# Editing a nanobody against an HPr domain-containing protein

The target was an HPr domain-containing protein from Paenibacillaceae: MRVHEFVIAADFTREDLARLSSESARFRSDIKLEFAHGDGINIVDVKSLLGMLLLPIRSGTRVMLRVKGKDEEEAFLHMLELLEKE

The starting nanobody, numbered sequentially along its chain, was: EVQLVESGGGLVQPGGSLTLSCAASGFTSDNYDDAWYRQAPGKKRELVAGIDTDGDPYYMDSVKGRFTISRDNAKNSVYLQMNSLRAEDTAVYYCARVVLIGGGTYTVTHWGQGTLVTVSS

This is the structural model for those sequences.
């Protein structure tokens, strides 16, 4: 299992979120994002377009990327590159 | 009715150790993650460590190498061993259960009452 904590640098557009979801579907691994919002905790399966589009991910949000599966190393590096956009 | 009860918090000196326990009861499902969160005064509640439905642990960078999460399914209990404690670890620690609710969304369905850990000289 690969995990990484980082801070979102820029707001994601709806197109960005849709791309994250579609790119994550290339991998067999489970790919999740966890972050706090208000007093609640949000956890989304990145492969779920509906889940991704409904979440309030903004610049400055601390997130944890969690990747687990047969291809977790490749999936982790690919998704981390997309998530750490300028 | 699902209940989660934390224990083991207290006052400890920097460099010290504590073990937190979370006893669970009333469960009807065996497909969930268990996690420890913490909330320091004036801060948002944050993930500390979790253990997934397969029993695989994961840790935030701030505690990796110092904290160890474990689960005993026979006792329906989750533990957090905290070593090399620092002042910044001072917080109320919460046990939580994370369940898939559909559409790829997961939520914390059950929280414990919290147990206070104070790290001070």
């Amino acid at each position: 299992m690969r995990v990484h904590e980082f801070v979102i640098a820029a707001d994601f557009t709806r197109e960005d979120l849709a791309r994250l979801s579609s790119e994550s579907a290339r991998f067999r691994s489970d790919i999740k994002l966890e972050f706090a919002h208000g007093d609640g905790i949000n956890i989304v399966d990145v492969k779920s377009l509906l889940g991704m589009l409904l979440l309030p991910i903004r610049s400055g949000t601390r997130v944890m990327l969690r990747v687990k599966g047969k291809d977790e190393e490749e999936a982790f590096l690919h998704m981390l590159e997309l998530l750490e956009k300028e | 009715e699902v209940q989660l009860v934390e224990s083991g918090g207290g006052l400890v000196q920097p460099g010290g150790s504590l073990t937190l326990s979370c006893a669970a009861s009333g469960f009807t499902s065996d497909n969930y993650d268990d996690a420890w969160y913490r909330q320091a005064p004036g801060k948002k509640r944050e993930l500390v460590a979790g253990i997934d439905t397969d029993g695989d642990p994961y840790y935030m960078d701030s505690v990796k190498g110092r904290f160890t999460i474990s689960r005993d399914n026979a006792k329906n209990s989750v533990y957090l061993q905290m070593n090399s404690l620092r002042a910044e670890d001072t917080a109320v620690y919460y046990c939580a259960r994370v369940v898939l609710i559909g559409g790829g969304t997961y939520t914390v369905t059950h929280w414990g009452q919290g147990t206070l850990v104070t790290v001070s000289s």

Every structure here was computed, and every verdict on binding came from a prediction about the interface rather than a measurement.

## 1. G102D

We begin in the binder's CDR3 with G102D, which increased predicted affinity. Neither glycine nor aspartate kept a steady contact with the target, so nothing at this position directly explained the gain.

Elsewhere, binder Y58, V98 and T109 settled against target V3, I41 and G40, respectively. Binder G103 and G104 gave up their backbone hydrogen bonds, and binder L47 left target E34. Replacing a flexible glycine may have reshaped the loop. G102D was carried forward.

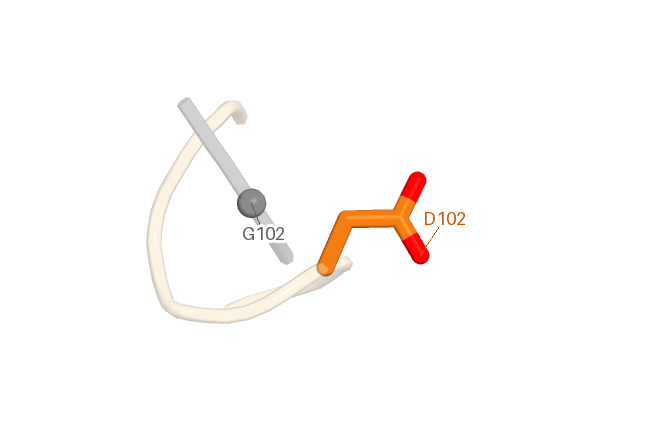
G102D is shown with the old residue in gray and the new one in orange; target residues, blue in these close-ups, are too distant to appear here. Only one of the repeated predictions is pictured each time, with dashes for its possible hydrogen bonds; the text goes by what most predictions agree on, which may be fewer bonds.

## 2. D54L/Y58I/Y59V

With D54L/Y58I/Y59V, all in CDR2, predicted affinity decreased sharply. Consider what was removed. Binder D54 had formed a salt bridge with target K68. Binder Y58 had lain against target M1, V3, M64 and R66 while hydrogen-bonding to E34 and R66, and its neighbor Y59 had only grazed target V3.

The variant could not be placed reliably on the target. Losing a charge and an aromatic ring was a plausible cause, but their effects could not be separated.

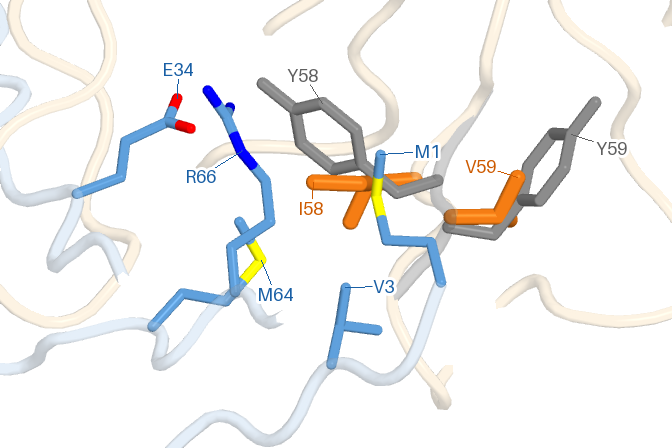
Y58I and Y59V are laid onto the earlier design's pose, beside target M1, V3, E34, M64 and R66.

## 3. Y58F/V98N/T109I

Y58F/V98N/T109I brought a large decrease in predicted affinity, and no dependable binding pose emerged. Binder position 58 kept its ring but lost its hydroxyl. In CDR3, a polar asparagine replaced the valine that had rested on target I41 and I43, and isoleucine replaced a threonine that had hydrogen-bonded to the backbone of target I41. Any of these could have contributed.

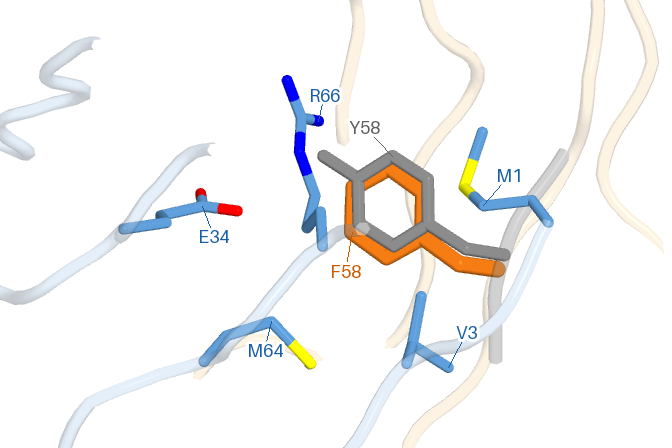
Y58F is shown with target M1, V3, E34, M64 and R66.

## 4. Y58F/L100D/T107Y

Next came Y58F/L100D/T107Y, and predicted affinity decreased steeply. Binder F58 still touched target E34, M64 and R66, but without the tyrosine's hydrogen bonds or its contact with M1 and V3. In CDR3, L100 had brushed target K32, whereas D100 found no steady partner. Binder Y107 leaned on target I43, giving up the threonine's hydrogen bond to the I41 backbone. The lost hydrogen bonds may have mattered, though no single edit could be blamed.

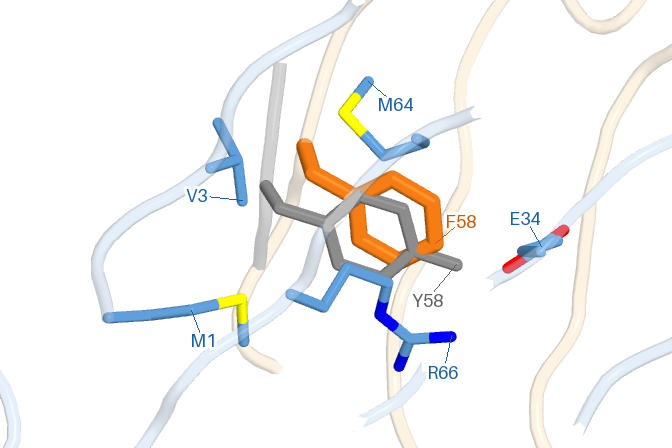
Y58F in this variant appears among target M1, V3, E34, M64 and R66.

## 5. Y58V

Y58V, made alone, greatly decreased predicted affinity and left the binding pose uncertain. Valine is hydrophobic but short, and its side chain cannot hydrogen-bond. It probably could neither cover the target patch around M1, V3 and M64 nor replace the tyrosine's links to target E34 and R66.

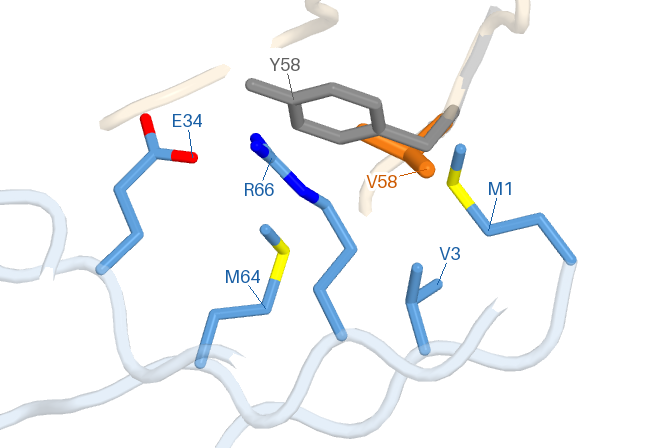
Y58V is overlaid on the earlier pose, with target M1, V3, E34, M64 and R66.

## 6. Y58D

What about a charge at the same position? Under Y58D, predicted affinity decreased heavily, again without a trustworthy pose. An aspartate might in principle pair with target R66. But it would also sit near target E34 and offer little to the methionines and valine that the ring had covered, which seemed a poor exchange.

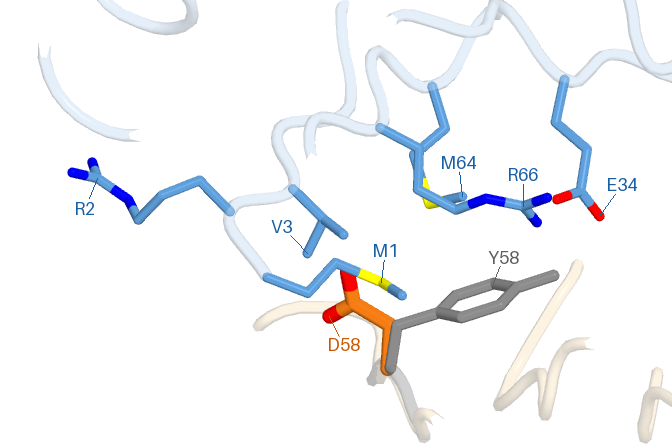
Y58D is placed on the earlier pose, near target M1, R2, V3, E34, M64 and R66.

## 7. D33E/Y58F/V98Q

D33E/Y58F/V98Q left predicted affinity essentially unchanged. In CDR1, E33 preserved the salt bridge to target R66, although it left target I43 and approached the like-charged E34. Binder Q98 kept contact with target I43 but not I41.

Notice that binder F58 retained the tyrosine's packing without its hydrogen bonds. The hydroxyl therefore looked dispensable, at least alongside these edits. The best design so far still carried G102D alone.

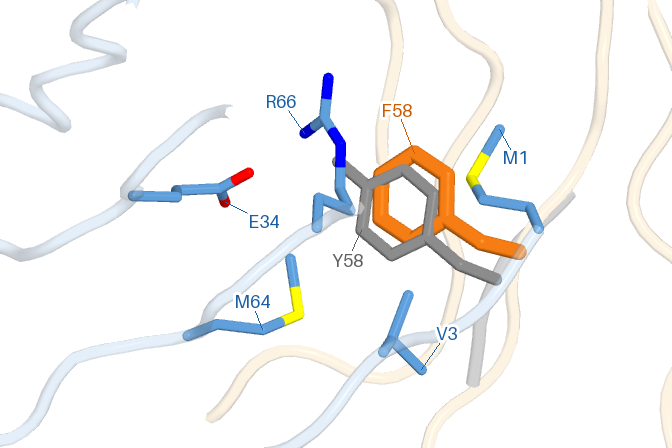
Y58F is drawn against target M1, V3, E34, M64 and R66.

## 8. T109I

On its own, T109I produced a large decrease in predicted affinity. This CDR3 threonine had touched target G40 and I41 and hydrogen-bonded to the I41 backbone. Isoleucine kept only the packing against I41, and binder T107 lost its own bond to that backbone.

This stretch of the target apparently favored a small hydroxyl-bearing partner over extra hydrocarbon. The edit might also have been enough to account for variant 3.

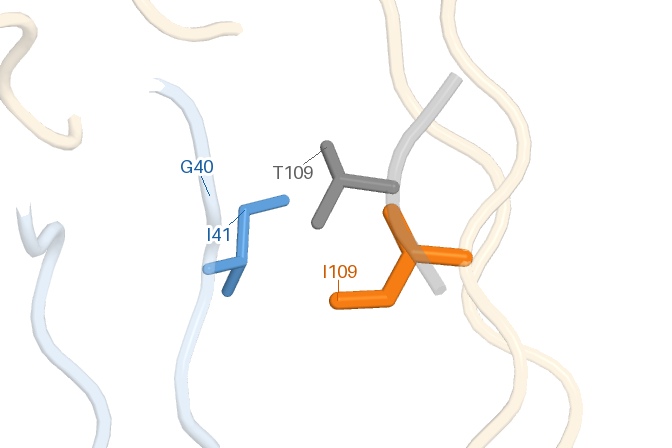
T109I is shown beside target G40 and I41.

## 9. D52W

Back in CDR2, D52W decreased predicted affinity severely. Binder D52 had joined D54 and D56 in an acidic cluster around target K68. Tryptophan removed that residue's salt bridge and added a bulky ring, and no reliable pose was found. Lost charge, crowding or both could have been responsible.

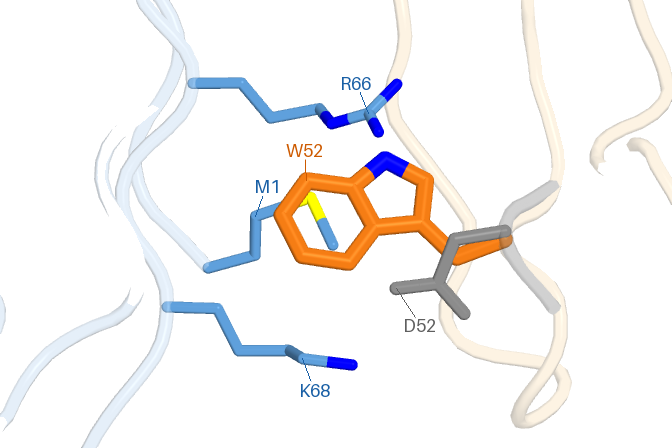
D52W is superimposed on the earlier pose, with target M1, R66 and K68.

## 10. V98R

With V98R in CDR3, predicted affinity increased. Like valine, arginine lay against target I41 and I43, but it also reached target E34 to form a salt bridge. Nearby, binder T107 moved its hydrogen bond from the backbone of target I41 to that of I43.

Arginine offers a hydrocarbon stem and a charged tip, and here both found partners. That apparently outweighed its closeness to the positive target R66. G102D/V98R became the best design so far.

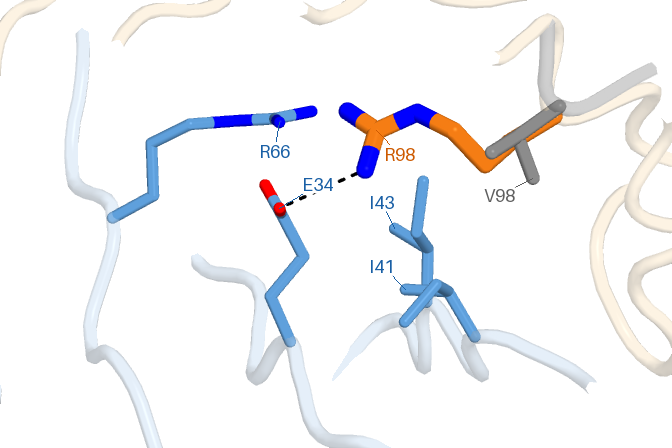
V98R is shown with target E34, I41, I43 and R66.

## 11. T107S

T107S removed a methyl group from CDR3, and predicted affinity decreased. Serine kept the hydrogen bond to the backbone of target I43, added one to the I41 backbone and touched I43, so its own contacts did not explain the decline. Binder R98 did lose its packing against target I41, a possible indirect cost. Threonine stayed.

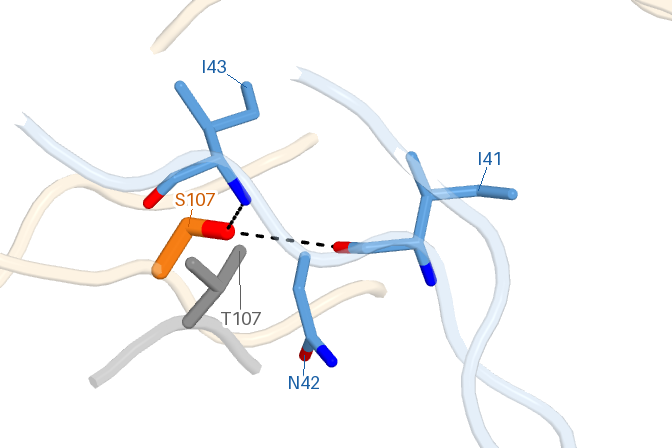
T107S appears alongside target I41, N42 and I43.

## 12. D52W

D52W returned, now with R98 in the binder, and the decrease in predicted affinity was again large. The aspartate's salt bridge to target K68 was gone, and the variant had no convincing pose. Evidently the added charge pair at target E34 could not compensate.

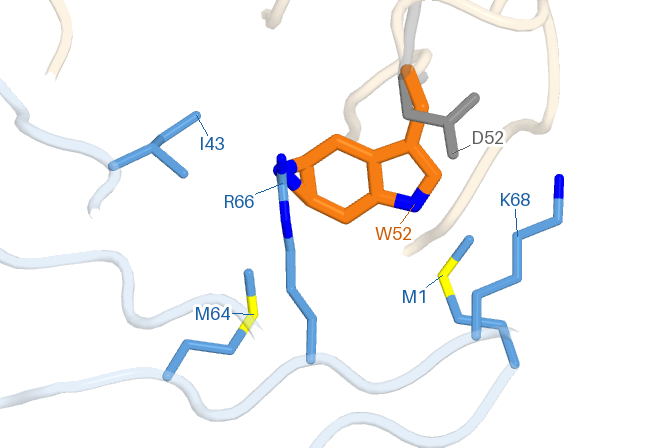
D52W is shown with target M1, I43, M64, R66 and K68.

## 13. G104D

After G104D, predicted affinity held about level. This CDR3 glycine had only skimmed target I43, and aspartate made no lasting contact. The position seemed to contribute little at this stage, and the edit was not kept.

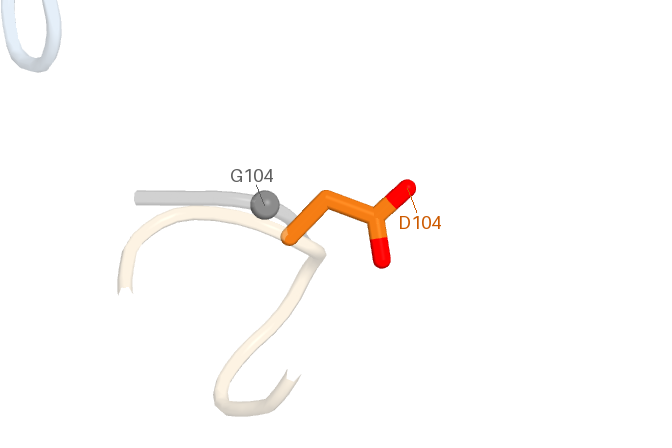
G104D is shown with no target residue near enough to draw.

## 14. D33E/T53I/L100F

D33E/T53I/L100F, one edit in each CDR, increased predicted affinity. Binder E33 kept the salt bridge to target R66 and remained near E34, but no longer touched I43. Binder F100 rested on target I43, as leucine had, while position 53 had no steady target contact before or after.

Around them, framework Y37 gained a hydrogen bond to target E34, binder D52 met target M1, and binder D54 drew near the like-charged target D30. The longer acid or the larger ring may have improved the fit, but no edit was isolated. All three joined the best design so far.

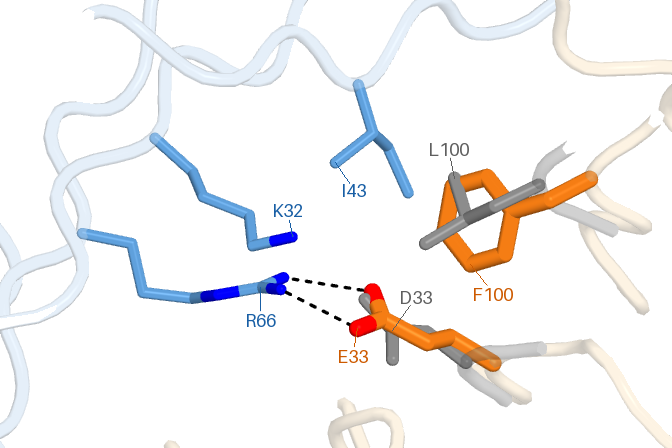
D33E and L100F are shown with target K32, I43 and R66.

## 15. E33N

Predicted affinity decreased with E33N. The neutral asparagine touched target I43 but lost the salt bridge to R66, and the binder shifted. Its Y37 left target E34 and I41, while its M60 and D61 moved against target E5. This suggested that an acid at binder position 33 helped hold the pose, despite the nearby negative charge of target E34.

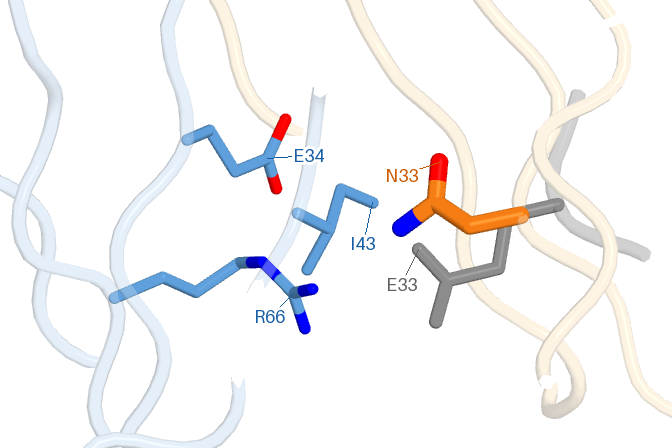
E33N is drawn beside target E34, I43 and R66.

## 16. Y58I

Y58I, this time alone, decreased predicted affinity. Isoleucine still contacted target M1, V3, M64 and R66, but the hydrogen bonds to E34 and R66 disappeared, as did the bond from binder Y37 to target E34. Recall that phenylalanine also lacked the tyrosine's bonds and was tolerated in variant 7. The flat ring itself may therefore have mattered, although the surrounding edits differed.

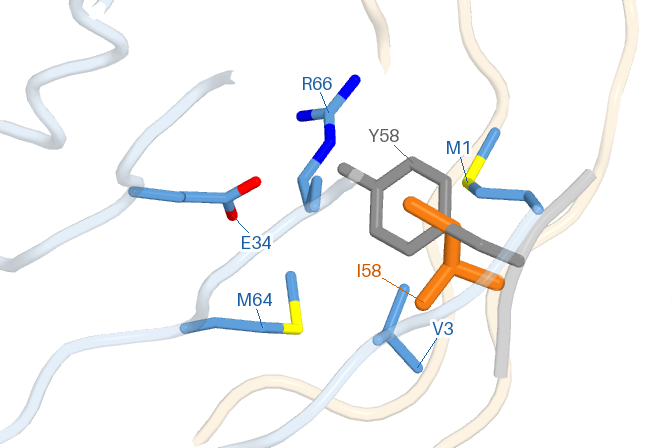
Y58I is shown among target M1, V3, E34, M64 and R66.

## 17. E33N/R98T/F100L

E33N/R98T/F100L led to a decrease in predicted affinity. Binder N33 touched target I43 and made a hydrogen bond to R66 in place of the salt bridge. Binder T98 kept contact with target I43 but lost I41 and the salt bridge to E34, and binder L100 scarcely reached I43. Weaker charge pairing and thinner packing probably both contributed, and the edits were set aside.

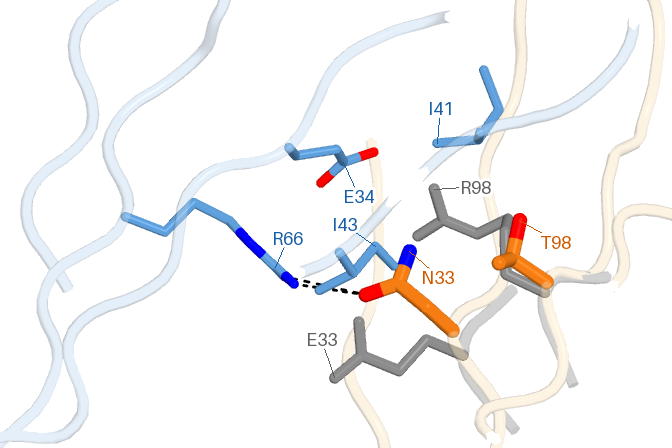
R98T and E33N appear with target E34, I41, I43 and R66.

## The resulting design and its lessons

The best design overall was variant 14, carrying D33E/T53I/V98R/L100F/G102D. Its predicted affinity was far above that of the start, and its interface was modelled with confidence.

Its sequence was: EVQLVESGGGLVQPGGSLTLSCAASGFTSDNYEDAWYRQAPGKKRELVAGIDIDGDPYYMDSVKGRFTISRDNAKNSVYLQMNSLRAEDTAVYYCARRVFIDGGTYTVTHWGQGTLVTVSS

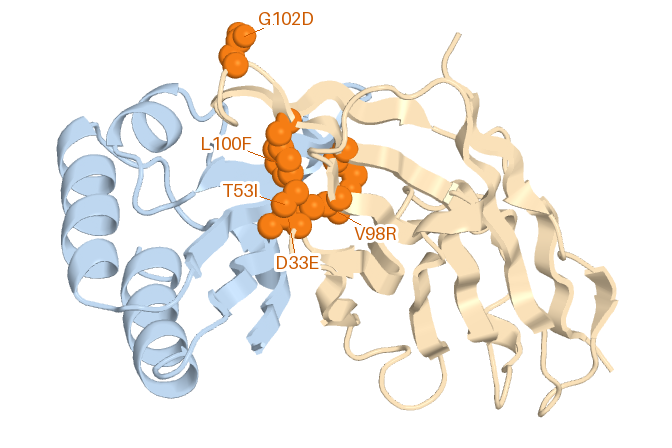
The whole final complex shows the target in pale blue, the binder in pale orange and the side chains that differ from the start as orange spheres.

So what did this target want? The predictions favored matched charges: an acid at binder position 33 for target R66, aspartates at 52, 54 and 56 around target K68, and arginine at 98 for target E34. They favored an aromatic ring at binder position 58, most dependably tyrosine, across target M1, V3, M64 and R66. Along target I41 and I43, the preferred design supplied packing from binder Y37, R98, F100 and W111, and kept threonines at 107 and 109, the latter bonded to the target backbone. Aspartate was favored over glycine at binder position 102, even without a steady contact.

The binder changes to avoid, by these predictions, were neutralizing position 33, putting tryptophan at 52, removing the ring at 58, trimming 107 to serine and trading the hydroxyl at 109 for hydrophobic bulk.